Mutational analysis of a nanobody designed against a Rieske domain protein

The target was a Rieske 2Fe-2S domain-containing protein from Gammaproteobacteria, possibly represented by a single domain. The site lay along its N-terminal strands and extended to neighbouring loops and the C-terminal tail. The binder was a nanobody of 124 residues. All structures and effects were computed, and none was measured by experiment.

Target sequence: MTIICSIADLSEGQPKIIEVAGMGSLIVLLKRGQTQVFKNRCPHANARLNADSDNILAYDEYHIYCQLHGAQFDPYTGQCVLGPCRGQGLTRLSSAVEKGLVVLKDFDQPDIV

Starting nanobody sequence: QVQLVESGGGLVQAGGSLRLSCAASGRTSSIEVNGWFRQAPGKEREFVAAILSIDGSTYYADSVKGRFTISRDNAKNTVYLQMNSLKPEDTAVYYCAAKGITPSGTTIYVEVYWGQGTQVTVSS

Predicted structure:
């Protein structure tokens, strides 16, 4: 498992960009005590969602928003719900909160560093 | 940035003890996790132990549980690995590591820093 941040670094309902050396750019979202982690890559443009600013929350304050072409994604599954990405989605990584830390669970690594 | 320097390696007989030290300097307040890894010749680097800054919780590989203890002296910015009941299979280069988590503006940066390594040799 891999530690990527503290939950104290997150704000409820506000997607956060995390740059992890060796892994690339991620999106982390805290909602109701649970985290969702996605690769920060829009499936339509194959580029980061935060083109102009780090605000990737849609105007409805619920969906994740790609600044390139306005695609919107479900905050729990990453599925595209609006825009030129129907049938596609963000790549979701398995995560948990352990001792106030956001950890990735999909990596078969013996280290937590 | 963070610099890590290991010390305390050497030659020891099986059943003996050794204490490794890892001194950290630089932007040490960003460190959220300290750990020890080891690599024997011809093998992949493997996890040994870790300690969390947030609450001091510790984690160990199964092969070292009950024999090794990780600890941290915050005043000295130094992490220790107390190795007891050493076995020849503990022979390896031991590396300390630190995971730094640094908010910078609206982005969080995560980086792992490594020391140069210290040799531990356990003779039978």

Residues are numbered sequentially along each chain, without an antibody numbering scheme, and all mutations are in the binder. Each candidate was made from and compared with the best design so far, the incumbent, which was initially the starting nanobody.

1. What Thr106Met+Tyr109Phe did to predicted binding was weaken it greatly. In CDR3, Thr106 had hydrogen bonded to target Asp54, and Tyr109 had rested against target Glu19. The candidate could not be placed reliably on the target. Both mutations removed a hydroxyl near an acidic residue, a plausible cost, but their effects could not be separated.

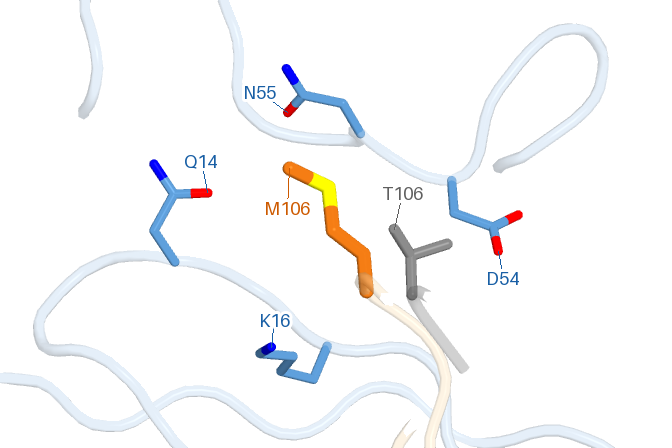
Thr106Met beside target Gln14, Lys16, Asp54 and Asn55, with the old side chain gray, the new one orange and target residues blue. Only one of the repeated predictions is pictured each time, with dashes for its possible hydrogen bonds; the text counts only contacts that most of the models share.

2. Predicted affinity for the Asp55Gly+Ile108Met variant went down sharply. Asp55 in CDR2 had only grazed target Lys99, whereas Ile108 in CDR3 had packed against target Cys5, Asp9, Lys16 and Ile18 while its backbone paired with Ile17 and Glu19. No dependable complex emerged. Flexible methionine may have suited this strand-like pairing less than branched isoleucine, although the glycine could also have contributed.

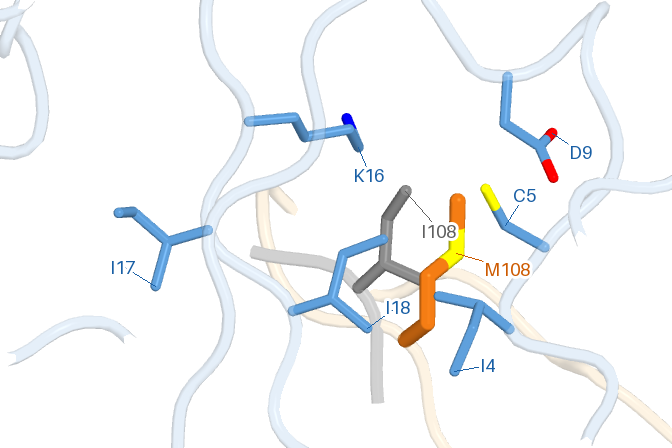
Ile108Met with target Cys5, Asp9, Lys16, Ile17 and Ile18.

3. The Val110Tyr variant showed much poorer predicted binding. Val110 had continued the CDR3 backbone pairing through target Glu19 and Ala21, with its side chain against target Ile4 and Val20. The candidate's position was uncertain, and the likeliest reading was that an aromatic ring exceeded the space available.

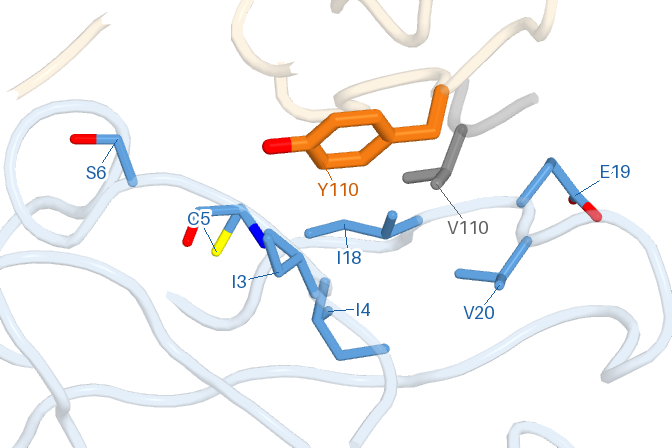
Val110Tyr with target Ile4, Ile18, Glu19 and Val20.

4. Ala97Glu+Pro103Glu greatly weakened predicted binding. These CDR3 residues had made only glancing contact, Ala97 with target Val113 and Pro103 with target Asp9. The model found no trustworthy arrangement for the candidate. A carboxylate could have been unwelcome beside either the hydrophobic valine or the like-charged aspartate.

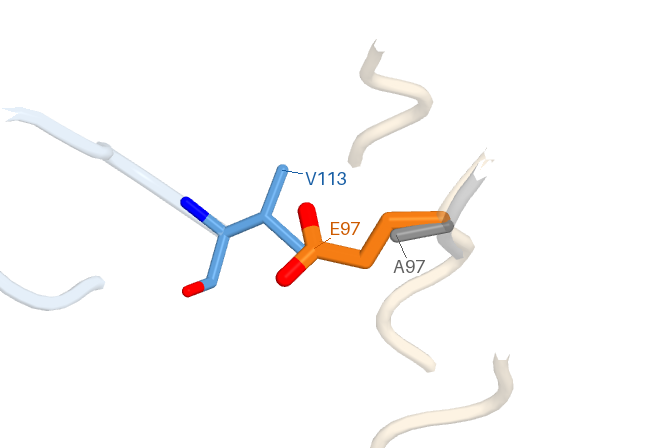
Ala97Glu near target Val113, with the variant laid onto the incumbent's pose.

5. Predicted affinity for the Ala50Ile+Leu52Met variant fell steeply. In CDR2, Ala50 had lain against target Ile112 and Leu52 against target Leu101. The candidate had no well-defined binding mode. Since both replacements were hydrophobic, shape was the more likely problem, through added bulk at one position or lost branching at the other.

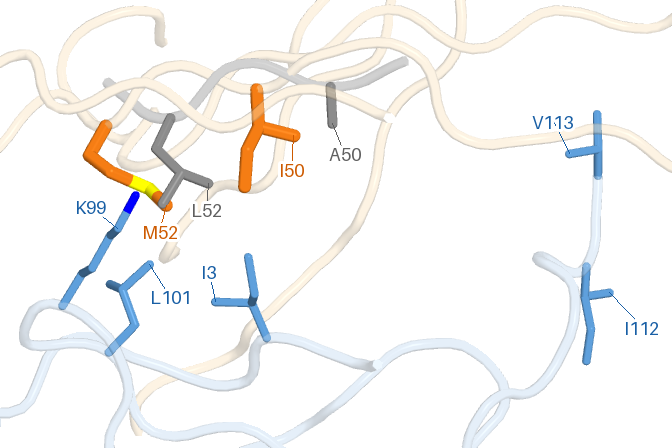
Leu52Met and Ala50Ile with target Ile3, Leu101, Ile112 and Val113.

6. The Thr106Val variant showed far poorer predicted binding. Valine nearly matches threonine in shape but has a methyl in place of the hydroxyl, so its side chain could not keep the hydrogen bond to target Asp54. The loss of a credible complex after so small a change suggested that this position needed polarity.

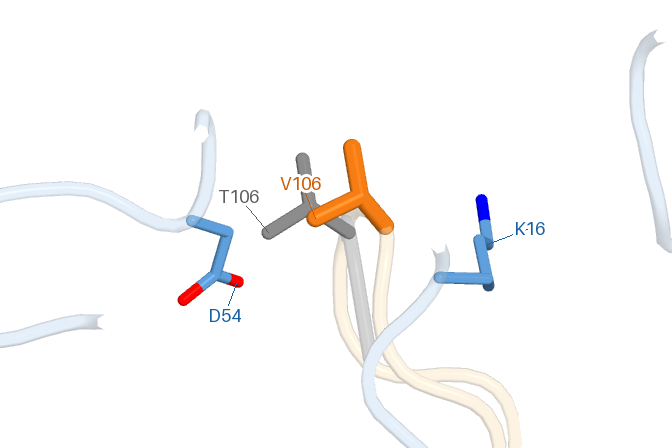
Thr106Val near target Lys16 and Asp54, superimposed on the incumbent's pose.

7. What Asp55Glu+Tyr59Ile did to computed binding was weaken it severely. Asp55 had been marginal to the interface, but Tyr59, also in CDR2, had hydrogen bonded to target Lys99 and covered target Ile112. The candidate did not dock convincingly. Losing both ring and hydroxyl seemed more disruptive than lengthening an acidic side chain, though neither mutation was tested alone.

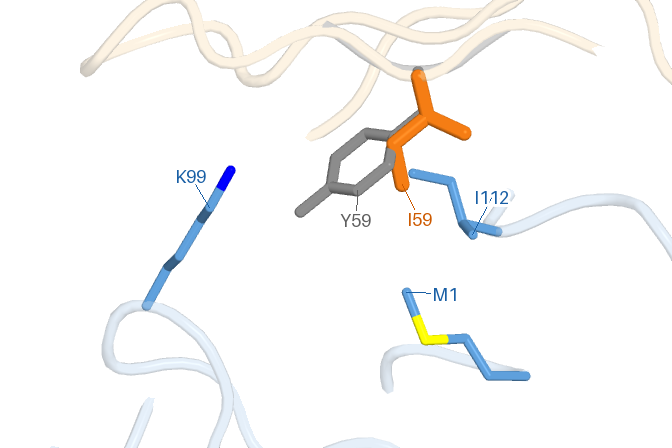
Tyr59Ile near target Met1, Lys99 and Ile112, overlaid on the incumbent's pose.

8. Predicted affinity for the Asn34Gly+Ala97Pro variant dropped markedly. Asn34 in CDR1 had made no persistent contact, and Ala97 had merely brushed target Val113, so the contacts did not explain why the complex became uncertain. Glycine and proline are both poor strand formers and may have unsettled the nanobody itself.

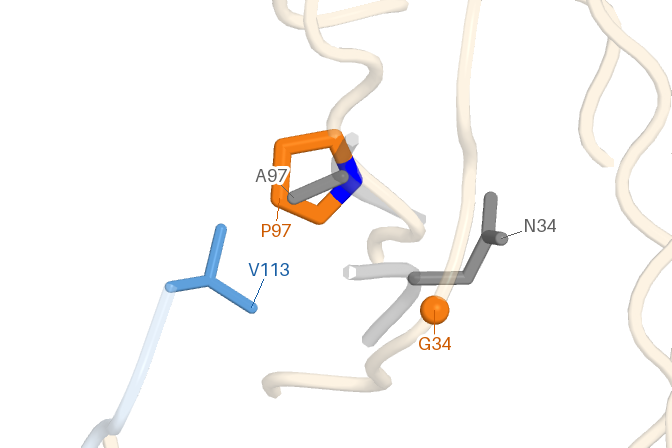
Asn34Gly and Ala97Pro with target Val113, placed on the incumbent's pose.

9. The Ile108Ala variant showed much weaker modelled binding. Alanine could in principle still pair with the backbone of target Ile17 and Glu19, but it lacked the reach to cover target Cys5 and Ile18. No reliable placement was found, implying that the pairing depended on side-chain packing or on isoleucine's preference for strands.

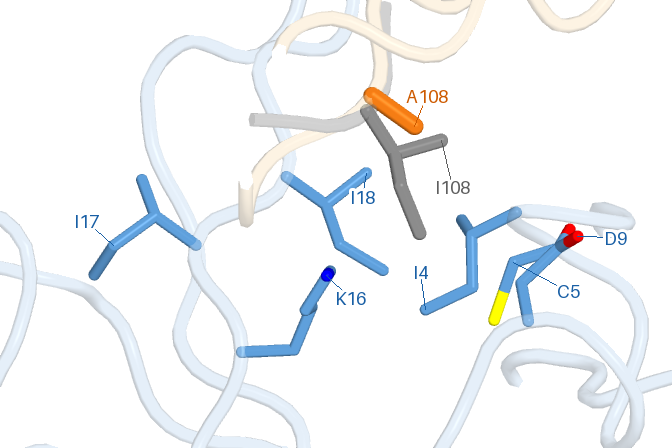
Ile108Ala with target Cys5, Asp9, Lys16 and Ile18, superimposed on the incumbent's pose.

10. Ser57Arg weakened predicted binding. Ser57 in CDR2 had touched and hydrogen bonded to target Lys99, and the candidate's contacts could not be assigned with confidence. Arginine probably suited the spot poorly because it replaced a small hydrogen-bond acceptor with a long cation next to a lysine. The starting design remained the incumbent.

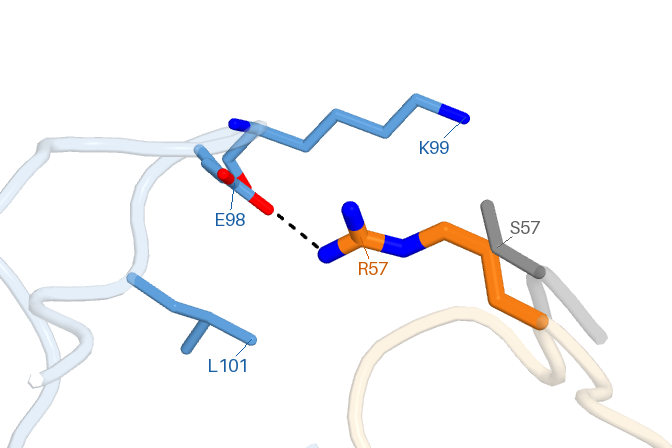
Ser57Arg with target Glu98, Lys99 and Leu101.

11. Predicted affinity for the Glu32Leu+Pro103Ile variant went up. Glu32 in CDR1 had lacked a stable partner, whereas leucine packed against target Ile3 and Cys5. Ile103 made no consistent contact in this model. Binder Asp55 gained a salt bridge to target Lys99, while Tyr59 lost its hydrogen bond to that lysine, and binder Ile101 and Thr106 lost packing on target Cys5 and Asp54, respectively. The new hydrophobic contact was a plausible, though not isolated, cause of the gain. Both mutations were carried forward.

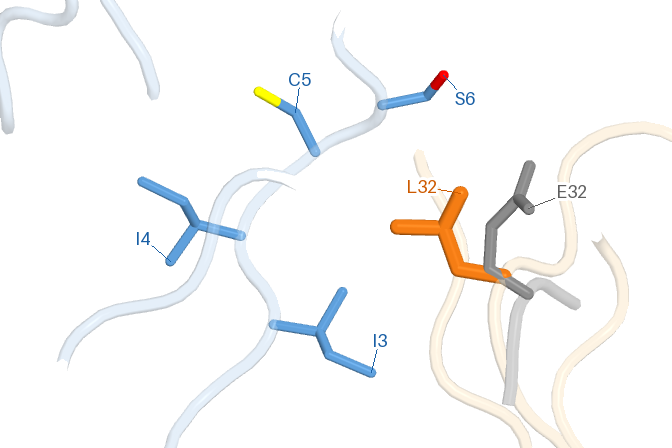
Glu32Leu with target Ile3, Ile4, Cys5 and Ser6.

12. The Ile108Lys+Tyr109Phe variant showed far poorer predicted binding. In the new incumbent, Ile108 had packed against target Asp9 and Ile18, and Tyr109 against target Glu19. The candidate yielded no credible complex. Despite the nearby aspartate, lysine may have been a poor substitute for branched hydrophobic packing, although the phenylalanine could have shared responsibility.

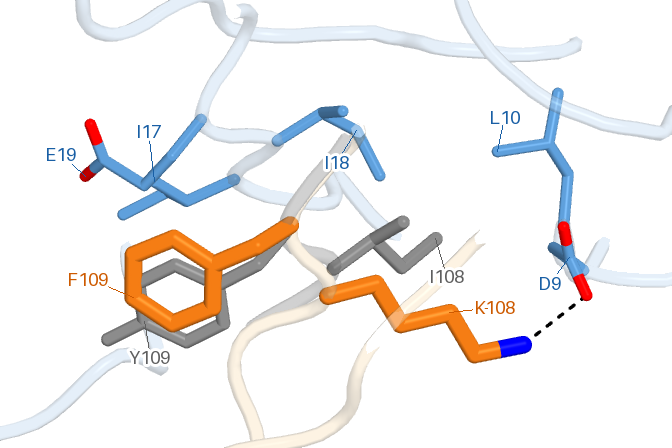
Ile108Lys and Tyr109Phe with target Asp9, Ile17, Ile18 and Glu19.

13. What Thr106Asn did to predicted binding was strengthen it. Threonine had bonded only to target Asp54. Asparagine hydrogen bonded to target Lys16 and the backbone of Pro15 and Asp54, packed against Lys16 and Asp54, and extended the backbone pairing with Ile17. Binder Ile108 lost its packing on target Asp9. An amide that both donates and accepts hydrogen bonds appeared well matched to this polar corner, consistent with the earlier valine result. The candidate became the incumbent.

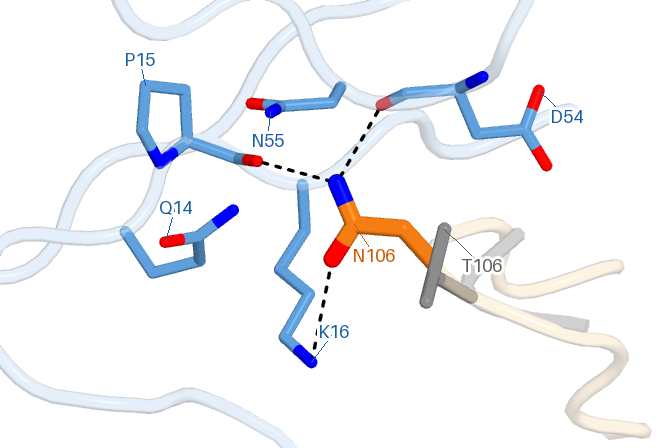
Thr106Asn with target Gln14, Pro15, Lys16 and Asp54.

14. Predicted affinity for the Ile54Ser+Tyr109Arg variant rose. Ile54 in CDR2 had by then only skimmed target Lys99 and Gly100, whereas serine hydrogen bonded to the backbone of that lysine. Arg109 lay against target Glu19 as tyrosine had, with a complementary charge but no assigned salt bridge. Binder Leu52 gained packing on target Lys99, and Asn106 on target Gln14. Asn106 lost its bonds to the backbone of target Pro15 and Asp54, and Thr107 its packing on target Ile17. Either mutation could have produced the gain, and both were retained.

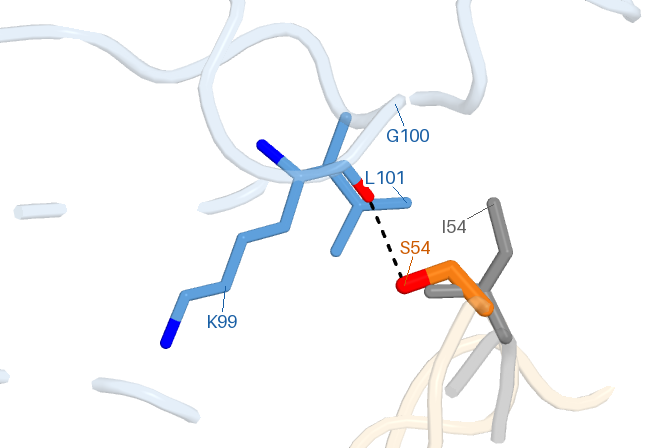
Ile54Ser with target Lys99, Gly100 and Leu101.

15. The Ile101Val+Glu111Tyr variant showed greatly reduced predicted binding. In CDR3, Ile101 had only lightly touched target Ile4 and Asp9, and Glu111 had no lasting contact. The candidate could not be positioned with confidence. The contacts offered no explanation, although a change in loop conformation was conceivable.

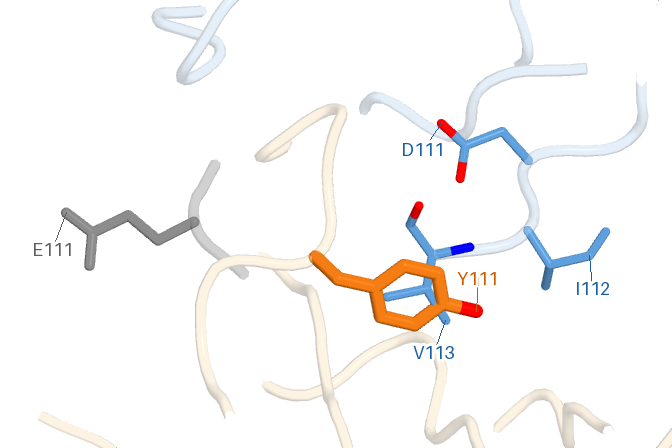
Glu111Tyr near target Asp111, Ile112 and Val113, overlaid on the incumbent's pose.

16. Leu52Phe+Ala97Met weakened predicted binding. Phe52 kept leucine's contact with target Leu101 but exchanged target Lys99 for Ile3. Met97 packed against target Val113, and framework Phe47 reached target Ile112. However, binder Val33 and Lys99 lost their packing on Val113, and Ser57 lost its hydrogen bond to target Lys99. The larger side chains seemed to displace existing contacts as they made their own.

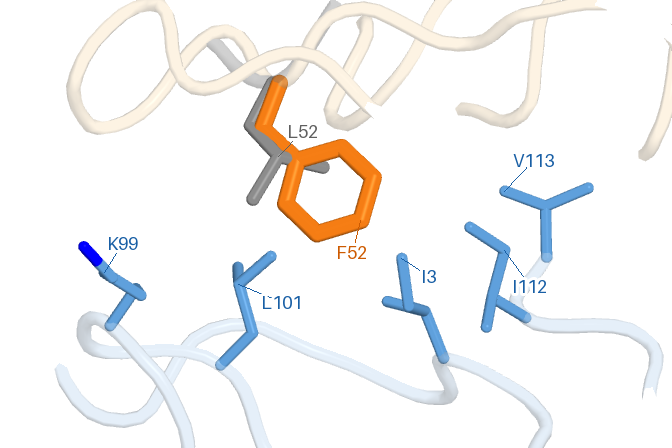
Leu52Phe with target Ile3, Lys99, Leu101 and Ile112.

17. Predicted affinity for the Lys99Leu variant went down. The binder's Lys99, in CDR3, had packed against target Ile3 and Val113 and hydrogen bonded to the Ile3 backbone. Leucine kept only the packing on Ile3. Framework Phe37 gained target Ile112, but binder Val33 and Tyr59 lost target Val113 and Ile112, respectively. Lysine probably fitted better because it combined a long aliphatic stem with a terminal hydrogen-bond donor.

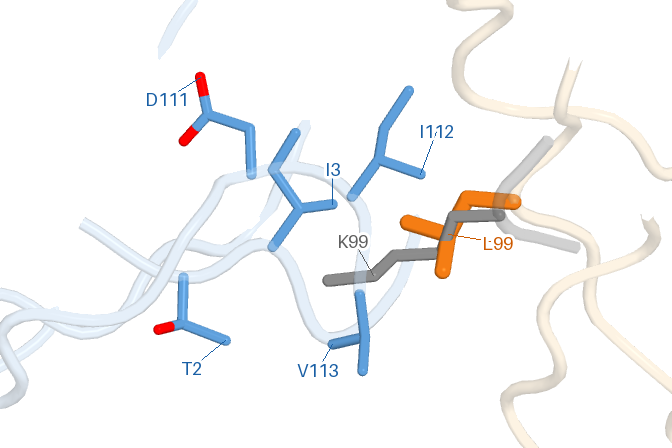
Lys99Leu with target Thr2, Ile3, Ile112 and Val113.

18. The Ala50Arg+Val110Ile variant showed poorer predicted binding. Arg50 gave up alanine's packing on target Ile112 for a faint contact with target Asp111. Ile110 added packing on target Ile4 and Ile18 but lost the backbone bond to Ala21. Binder Phe37 gained target Ile112, while Tyr59 lost it and Val33 lost target Ile3 and Val113. Crowding at either position was plausible and agreed with the earlier enlargements there.

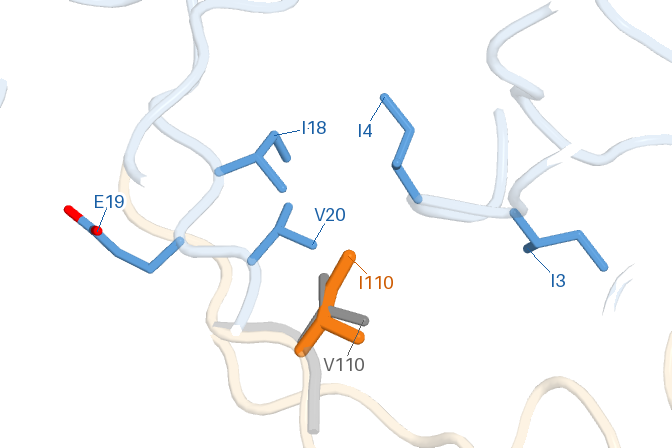
Val110Ile with target Ile4, Ile18, Glu19 and Val20.

19. What Asn106Ser+Thr107Gly did to predicted binding was weaken it greatly. Ser106 still hydrogen bonded to target Lys16 and Asp54 but lacked asparagine's packing and its backbone pairing with target Ile17. Gly107 bonded to Asp54 through its backbone, having lost threonine's hydroxyl. Binder Leu32 and Ile108 gained target Ile3 and Lys16, respectively, and Ile103 lost a contact it had acquired with target Asp9. Polarity alone appeared insufficient, though glycine's flexibility may also have been costly.

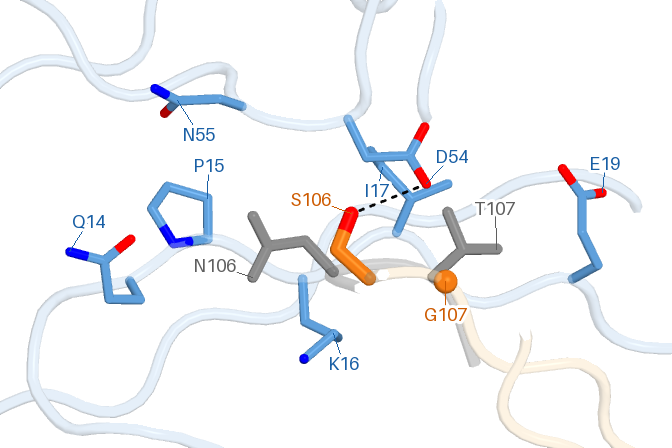
Asn106Ser and Thr107Gly with target Gln14, Lys16, Ile17 and Asp54.

The best design overall was candidate 14, which carried Glu32Leu+Ile54Ser+Pro103Ile+Thr106Asn+Tyr109Arg. Its interface was modelled with confidence, and its predicted binding was far better than that of the starting nanobody.

Final sequence: QVQLVESGGGLVQAGGSLRLSCAASGRTSSILVNGWFRQAPGKEREFVAAILSSDGSTYYADSVKGRFTISRDNAKNTVYLQMNSLKPEDTAVYYCAAKGITISGNTIRVEVYWGQGTQVTVSS

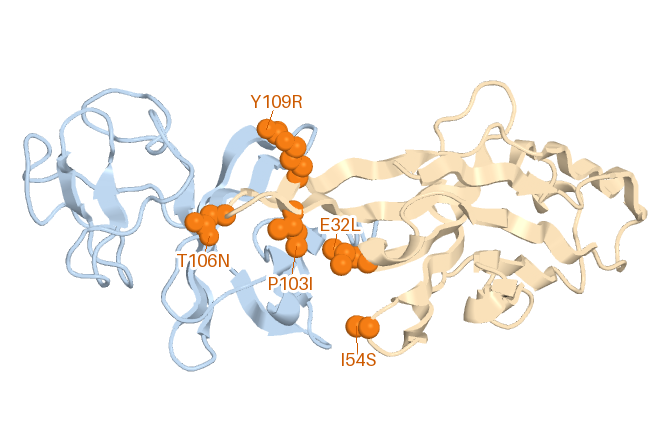
The whole final complex, with the target pale blue, the binder pale orange and side chains that differ from the start as orange spheres.

The predictions favored a binder whose CDR3 paired like a strand with target Ile17, Glu19 and Ala21. Along it, they preferred branched hydrophobic residues of closely matched size, Ile108 against target Ile18 and Val110 against target Val20. Asn106 and Thr107 supplied hydrogen bonds around target Lys16 and Asp54, and arginine was accommodated at binder position 109 beside target Glu19.

Elsewhere, the models favored modestly sized nonpolar groups over the target's hydrophobic surface: binder Leu32 on Cys5, Leu52 on Leu101, and Val33 and Ala50 on the tail formed by Ile112 and Val113. Binder Lys99 anchored the backbone of target Ile3, while the hydroxyls of binder Ser54, Ser57 and Tyr59 engaged target Lys99.

The predictions disfavored a nonpolar residue at binder position 106, alanine at 108, tyrosine at 110, arginine at 57 and leucine at 99. Enlarging positions 50, 52 or 97 and introducing glycine also accompanied weaker predicted binding, although that evidence came only from paired mutations. In general, they favored added contacts that left the backbone pairing and the packing on the target's tail intact.